Mutating a nanobody against a KTSC domain-containing protein

The nanobody covered a mixed patch on its target, a KTSC domain-containing protein from Bacteroidota. A short loop carrying aspartate, glycine, valine and asparagine lay at its center, flanked by strand phenylalanines and nearby helices. All structures and binding outcomes here were computed, and none was checked by experiment.

Target sequence: MYTFITNNFMKKYIYLFIFVVLLEGRIESQSCFDLPKRFYSYSQAINEIQNAIFKFKDKLPYGKSSWISSAFFYSCDGVNGYIVISTDKDKEYIHEKVPSRIWTEFKNAISSGSYYVKNIKGRYELILSR

Starting nanobody: QVQLQESGGGLVQAGGSLTLSCAVSGLTSSNYLTGWFRQAPGKEREFVAAIISTGGTTYYTDSVKGRFTISRDNAKNTVFLQMNSLKPEDTAVYYCAAVEVTFFVDYSDASDYDYWGQGTQVTVSS

Predicted structure:
């Protein structure tokens, strides 16, 4: 028992160590309070937001939309935040200053894809630095 | 023992201005939302404005945008509602409310706020 568990345990720690090292390299990017007010590009914004430490995070459950493959909500204060959406066509969309009420309604909608088009698209656009 | 004390209500002519204050004590978190709600006779209590302590982001109901300004004095834990261009339909009892944010909060939903003041009357005469 311990011999088998120890061998699998060492493999787990090796993989966990590699995973933690990769995350630590990204964790250096910052707390969500240290994010810039404006980003230079959408790809920079998505990368920095996905790698920052947020106290409040949530995700869209599987099966809530025919075209949204994933959606995440990142909030520093629990009242508003960023939404990052990935589509089945590998496109990414990002919104800022989205009220958590809007996220909650989006997540709980019968069709989250329809909710997005009606209530989020064109409203909470991330404003880039110029 | 969280306590909220409103002040600054009164009678004012239409087009006039008034400043409401809410002194907040006893909060243990540095991340809290403070809001103003109002209730006119025969109507349900409605959201007016809110401010989050972390970062200072403000929220307003549409009917007060451009006329009302919410602000916060961090040193004294006091929240202010500056009300300009007052209209008779702004007549209501104004309540200060607060919540320590530990999970997602809807700033416009009164049921999300844990602490309430006693209210201060604002009357706008024509």
């Amino acid at each position: 028992m311990y011999t088998f568990i120890t061998n699998n345990f060492m493999k787990k720690y090796i993989y966990l160590f590699i995973f933690v090292v990769l995350l630590e390299g990204r964790i250096e990017s910052q707390s969500c309070f240290d994010l810039p007010k404006r980003f230079y590009s959408y790809s920079q914004a998505i990368n920095e937001i996905q790698n920052a430490i947020f106290k409040f995070k949530d995700k869209l459950p599987y099966g809530k939309s025919s075209w949204i493959s994933s959606a995440f909500f990142y909030s520093c204060d629990g009242v508003n935040g960023y939404i990052v959406i990935s589509t089945d066509k590998d496109k990414e969309y990002i919104h800022e200053k989205v009220p958590s009420r809007i996220w909650t309604e989006f997540k709980n909608a019968i069709s989250s894809g329809s909710y997005y088009v009606k209530n989020i698209k064109g409203r909470y656009e991330l404003i880039l630095s110029r | 023992q969280v306590q909220l004390q409103e002040s600054g209500g009164g009678l004012v002519q239409a087009g006039g201005s008034l400043t409401l204050s809410c002194a907040v004590s006893g909060l243990t978190s540095s991340n809290y939302l403070t809001g103003w709600f109002r209730q006119a006779p025969g109507k349900e209590r409605e959201f007016v404005a809110a401010i989050i302590s972390t970062g200072g982001t403000t929220y307003y109901t549409d009917s007060v945008k451009g006329r009302f300004t919410i602000s916060r004095d961090n040193a004294k834990n006091t929240v202010f509602l500056q009300m300009n261009s007052l209209k008779p339909e702004d007549t209501a009892v104004y309540y200060c409310a607060a919540v320590e944010v530990t999970f997602f909060v809807d700033y416009s939903d009164a049921s999300d706020y844990d602490y309430w003041g006693q209210g201060t009357q604002v009357t706008v005469s024509s």

Residues are numbered sequentially along each chain, without an antibody numbering scheme. Mutations always refer to the nanobody, and target residues are marked as such. Each variant was built on the current lead, initially the starting nanobody, and compared with it.

1. T102S+F104V changed CDR3, where T102 grazed target F56 and F104 nestled among target F56, D58, F73, G78 and S100. Predicted binding was greatly reduced, and no reliable complex emerged. Valine probably could not fill the space left by the ring, although the serine may have contributed.

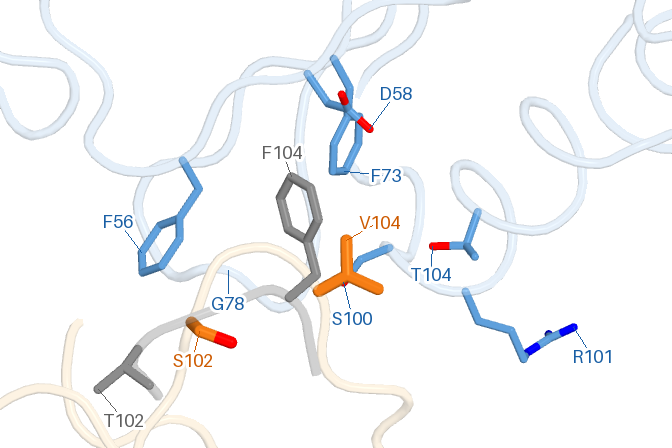
F104V and T102S near target F56, D58, F73 and S100, with old side chains in gray, new ones in orange and target residues in blue. Here and below, any dashes link polar atoms that lie close in one sampled model; a bond that most other predictions lack is treated as absent in the text.

2. L33N+V101Y+F103I+Y107F spanned CDR1 and CDR3. L33 brushed target V79, V101 rested on target F56 and G78, F103 skimmed that same pair, and Y107 lay against target V79 and P99. The set was predicted to impair binding severely, leaving the nanobody's placement uncertain. A bulky tyrosine at 101 may have crowded the target loop, but its effect was not isolated.

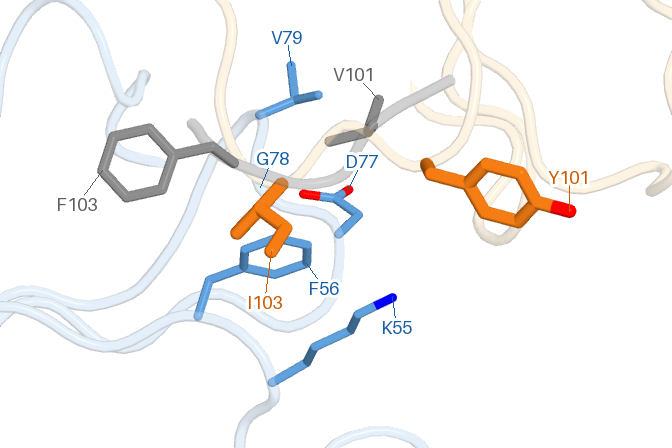
V101Y and F103I beside target F56, D77 and G78.

3. V105P+S108R altered CDR3. The backbone of V105 hydrogen-bonded to the backbone of target G78 and to target S100, while S108 just reached target R101. Predicted affinity decreased sharply, with no dependable binding geometry. Proline lacks an amide hydrogen and restricts the backbone, so it could have disrupted that bonding. The new arginine may also have been repelled by target R101.

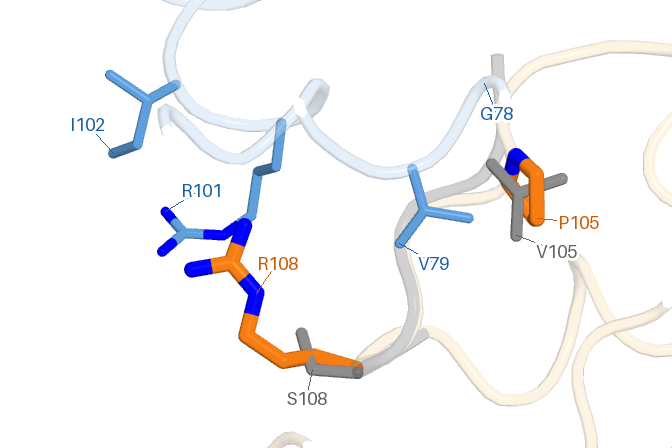
V105P and S108R near target G78, V79 and R101.

4. T57I+F104Y replaced a CDR2 threonine that lightly touched target N80, along with the ring seated by target F56 and F73. The pair was predicted to be very harmful, and the complex could not be modelled with confidence. Tyrosine adds only a hydroxyl, but that group may have lacked room or a bonding partner. A cost from T57I could not be excluded.

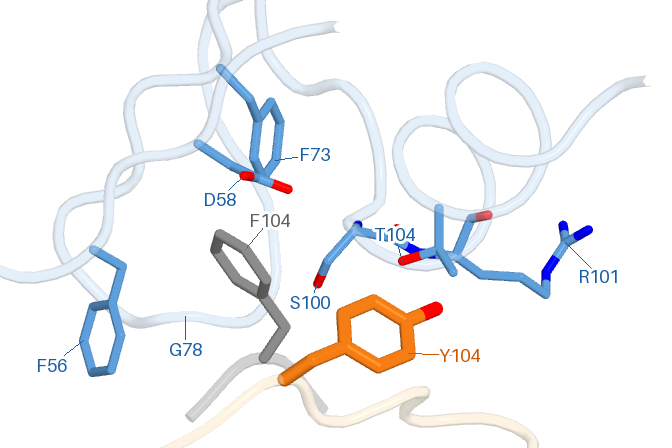
F104Y among target F56, D58, F73 and S100.

5. N31L+T34V+I52T involved CDR1 and CDR2. N31 hydrogen-bonded to the backbone of target D77, T34 had no lasting target contact, and I52 leaned on D77. Predicted binding was improved, and this variant became the current lead. L31 packed against target F56 and D77, T52 met target V79, and V34 stayed off the interface. Covering an aromatic surface with leucine plausibly outweighed the lost hydrogen bond, though the gain belonged to the whole set.

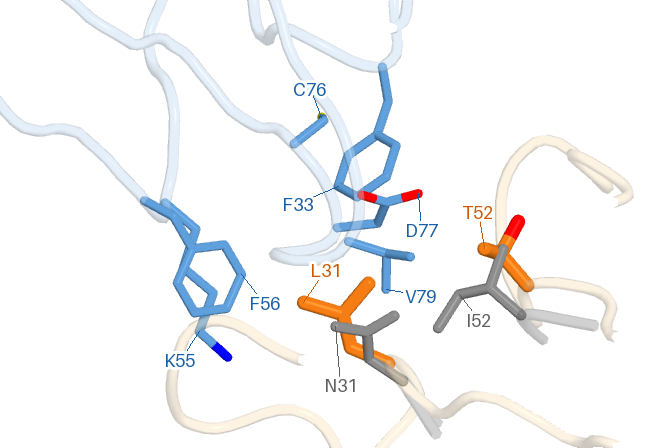
N31L and I52T beside target F56, D77 and V79.

6. L33I+T52S+T102S+Y107F made conservative swaps in all three CDRs. In the current lead, L33, T52 and Y107 all rested on target V79, Y107 also met target P99, and T102 grazed target F56. Predicted affinity fell steeply, and no convincing complex formed. Small changes in shape around V79 may have added up to a poor fit.

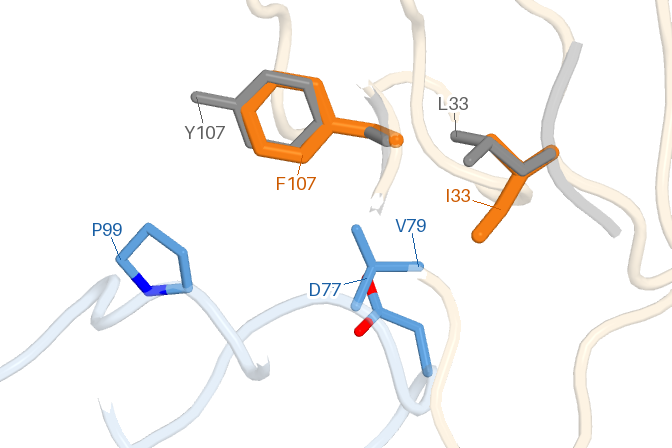
Y107F and L33I around target D77, V79 and P99.

7. L31K+L33P+Y59I+D106N exchanged residues across the interface. L31 covered target F56 and D77, L33 and Y59 touched target V79, Y59 hydrogen-bonded to target N80, and D106 formed a salt bridge with target R101. The combination was predicted to impair binding heavily, and the docking became unreliable. Plausible causes included the neutralized aspartate, the missing ring at 59 and a proline distorting CDR1.

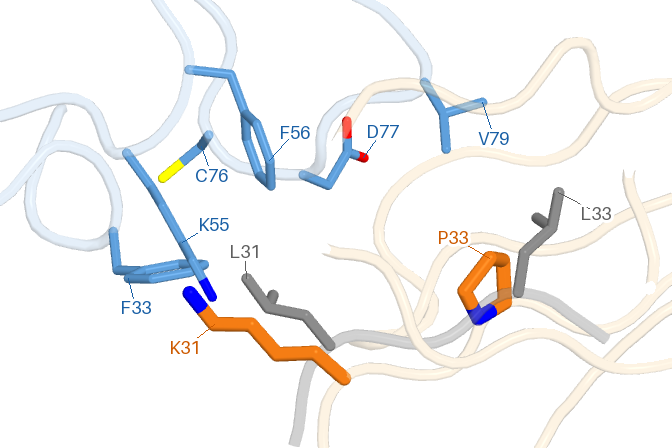
L31K and L33P near target F56, D77 and V79.

8. L31N+T52L+T54I restored the original asparagine and changed CDR2. L31 had lain on target F56 and D77, T52 on target V79, and T54 on target F33. Predicted binding was much reduced, with no trustworthy arrangement of the two chains. Giving up the leucine's contact with F56 may have hurt, but the starting nanobody had docked with N31, so the CDR2 changes probably mattered too.

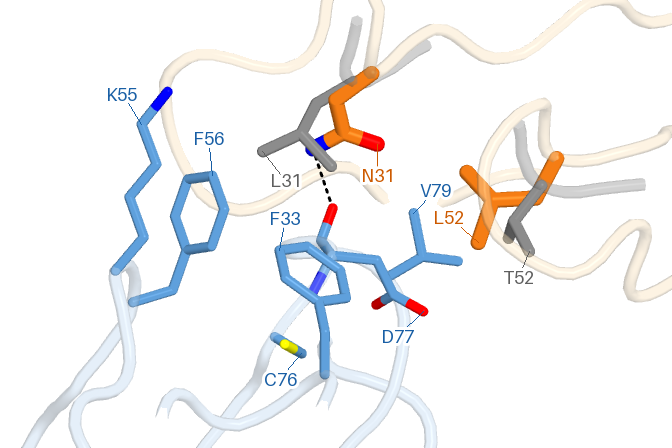
L31N and T52L near target F56, D77 and V79.

9. L31G+L33G+T52I+D106N removed the side chains of the CDR1 leucines, which touched target F56, D77 and V79. It also replaced T52, another neighbor of V79, and D106, the charged partner of target R101. The predicted effect was strongly harmful, and no binding mode stood out. Glycines would strip away nonpolar surface and loosen the loop, while asparagine cannot form a salt bridge.

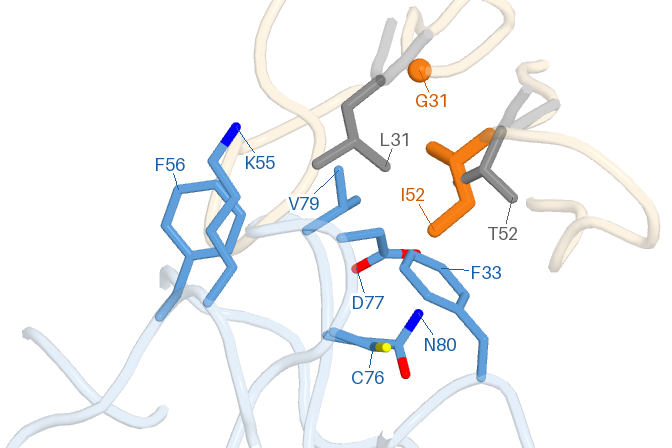
L31G and T52I beside target F56, D77 and V79.

10. T54I+F103G+D109S+A110P changed CDR2 and CDR3. T54 sat on target F33, F103 skimmed target F56 and G78, and D109 and A110 made no persistent target contact. Predicted affinity increased, making this the current lead. I54 still packed on F33, G103 remained peripheral, and S109 and P110 stayed clear, while V101 lost its contact with target G78. Isoleucine may have suited the aromatic ring better, or CDR3 may have adopted a more favorable shape. T54I had also appeared in variant 8, so it did not guarantee a gain.

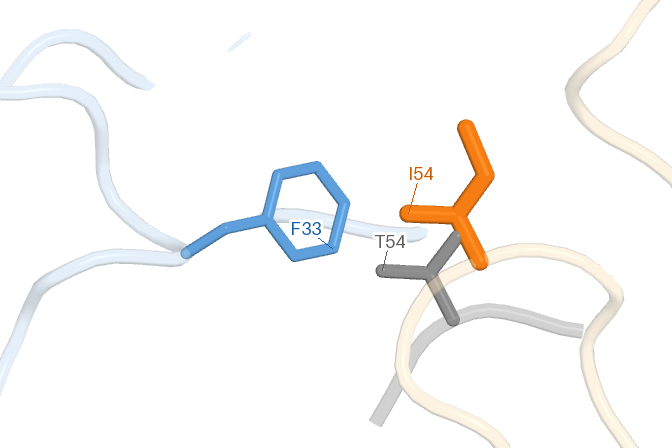
T54I against target F33.

11. V101T+G103T+F104M focused on CDR3. V101 rested on target F56, G103 was at the edge of target F56 and G78, and F104 occupied its site by target F56, D58 and F73. Predicted binding was reduced, though a complex still formed. M104 kept the ring's partners except D58, and T103 only grazed F56. Residue 101, now threonine, hydrogen-bonded to target K55 and the backbone of target D77. Nanobody V105 regained a hydrogen bond to target S100, and L31 shifted from target F56 to target F33. The added hydrogen bonds apparently did not make up for poorer nonpolar packing around F56.

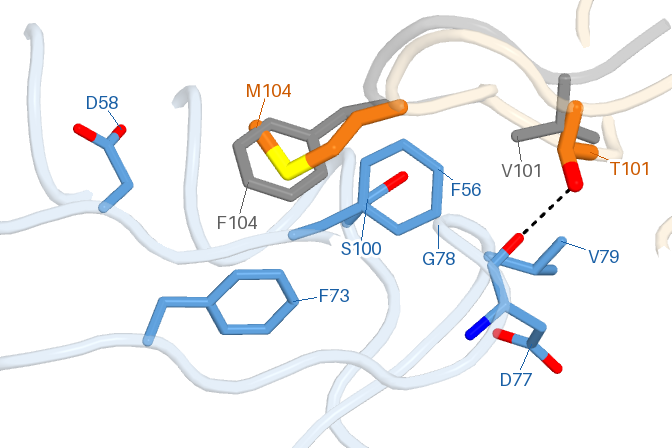
F104M and V101T near target F56, D58, F73 and D77.

12. L33V+Y59Q+V101S affected each CDR. L33 and Y59 packed against target V79, Y59 also touched and hydrogen-bonded to target N80, and V101 lay on target F56. Predicted affinity decreased greatly, and the modelled complex was not credible. Each replacement was smaller or more polar, which probably left V79 and F56 less well covered.

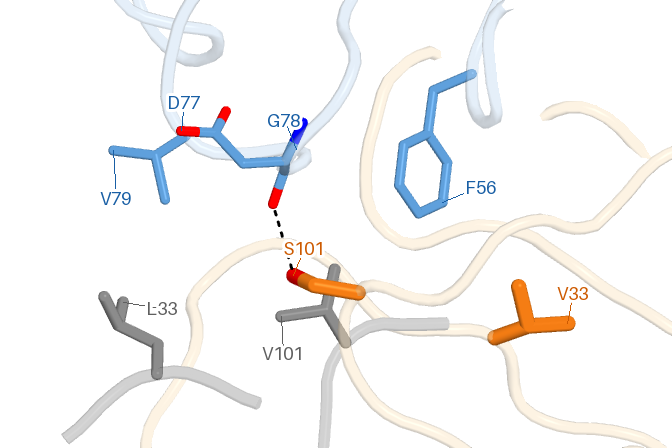
V101S and L33V beside target F56, G78 and V79.

13. L31I+T52E+G55R+T102Y reshaped one contact and enlarged residues at the rim. L31 packed on target F56 and D77, T52 now only brushed target D77 and V79, G55 had no stable contact, and T102 grazed F56. The set was predicted to be highly harmful and gave no well-defined complex. Glutamate near target D77 could have been repelled, and the larger side chains may not have fitted.

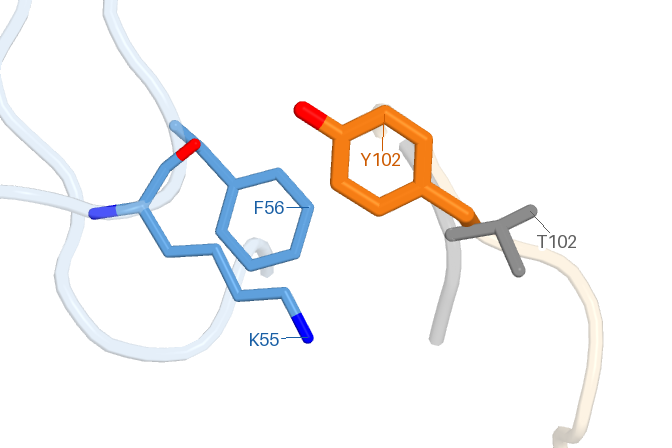
T102Y next to target K55 and F56.

14. L31F+I54V+Y59M+F104S replaced L31 on target F56 and D77, I54 on target F33, Y59 on target V79 and N80, and F104 by target F56 and F73. Predicted binding was drastically reduced, with the nanobody's position unresolved. A small, polar serine would leave the site of F104 largely empty, a likely cause even among several mutations.

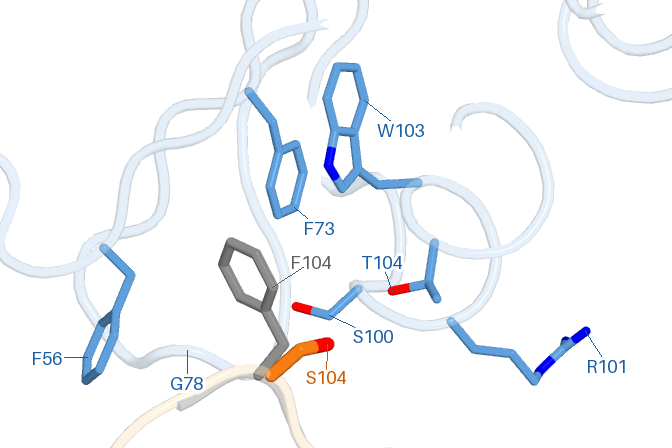
F104S among target F56, F73, G78 and S100.

15. Y59F+D114K removed a hydroxyl in CDR2 and reversed a charge in CDR3. Y59 lay against target V79 and N80 and hydrogen-bonded to the latter, while D114 had no regular target contact. The pair was predicted to improve binding and became the current lead. F59 kept both packing contacts without the hydrogen bond, V101 regained target G78, and K114 stayed off the interface. The ring therefore seemed more important than its hydroxyl, although the contacts did not reveal which mutation brought the gain.

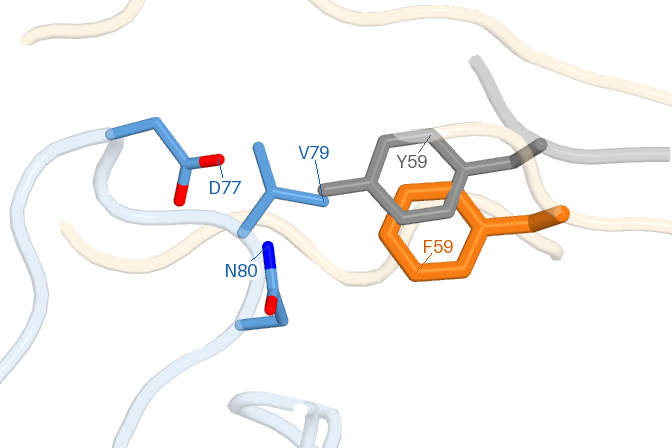
Y59F beside target D77, V79 and N80.

Variant 15 was the best overall, with a confidently modelled interface and predicted binding greatly improved over the start. It carried N31L+T34V+I52T+T54I+Y59F+F103G+D109S+A110P+D114K.

Final nanobody: QVQLQESGGGLVQAGGSLTLSCAVSGLTSSLYLVGWFRQAPGKEREFVAAITSIGGTTFYTDSVKGRFTISRDNAKNTVFLQMNSLKPEDTAVYYCAAVEVTGFVDYSSPSDYKYWGQGTQVTVSS

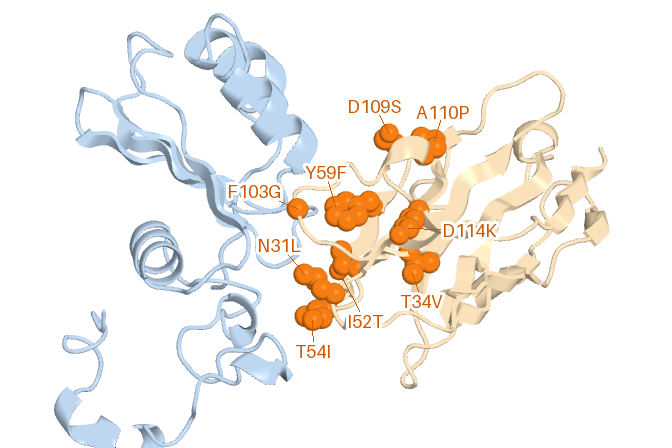
The final complex, with the target in pale blue, the nanobody in pale orange and side chains that differ from the start as orange spheres.

The predictions favored nonpolar cover for the target's phenylalanines and central loop. On the nanobody, this meant phenylalanine at 104 against target F56 and F73, with leucine at 31 and valine at 101 also on F56, and isoleucine at 54 on target F33. Target V79 was best enclosed by leucine at 33, threonine at 52, and aromatic rings at 59 and 107. The polar anchors that persisted were the backbone bond from nanobody V105 to target G78 and the salt bridge from nanobody D106 to target R101.

The predictions argued against replacing F104, shrinking or adding polarity to the side chains at 33 and 101, losing the ring at 59, placing proline at 105 or neutralizing D106. Extra hydrogen bonds appeared to be a poor trade for nonpolar fit. Because every variant combined mutations, these preferences remained inferences about individual positions.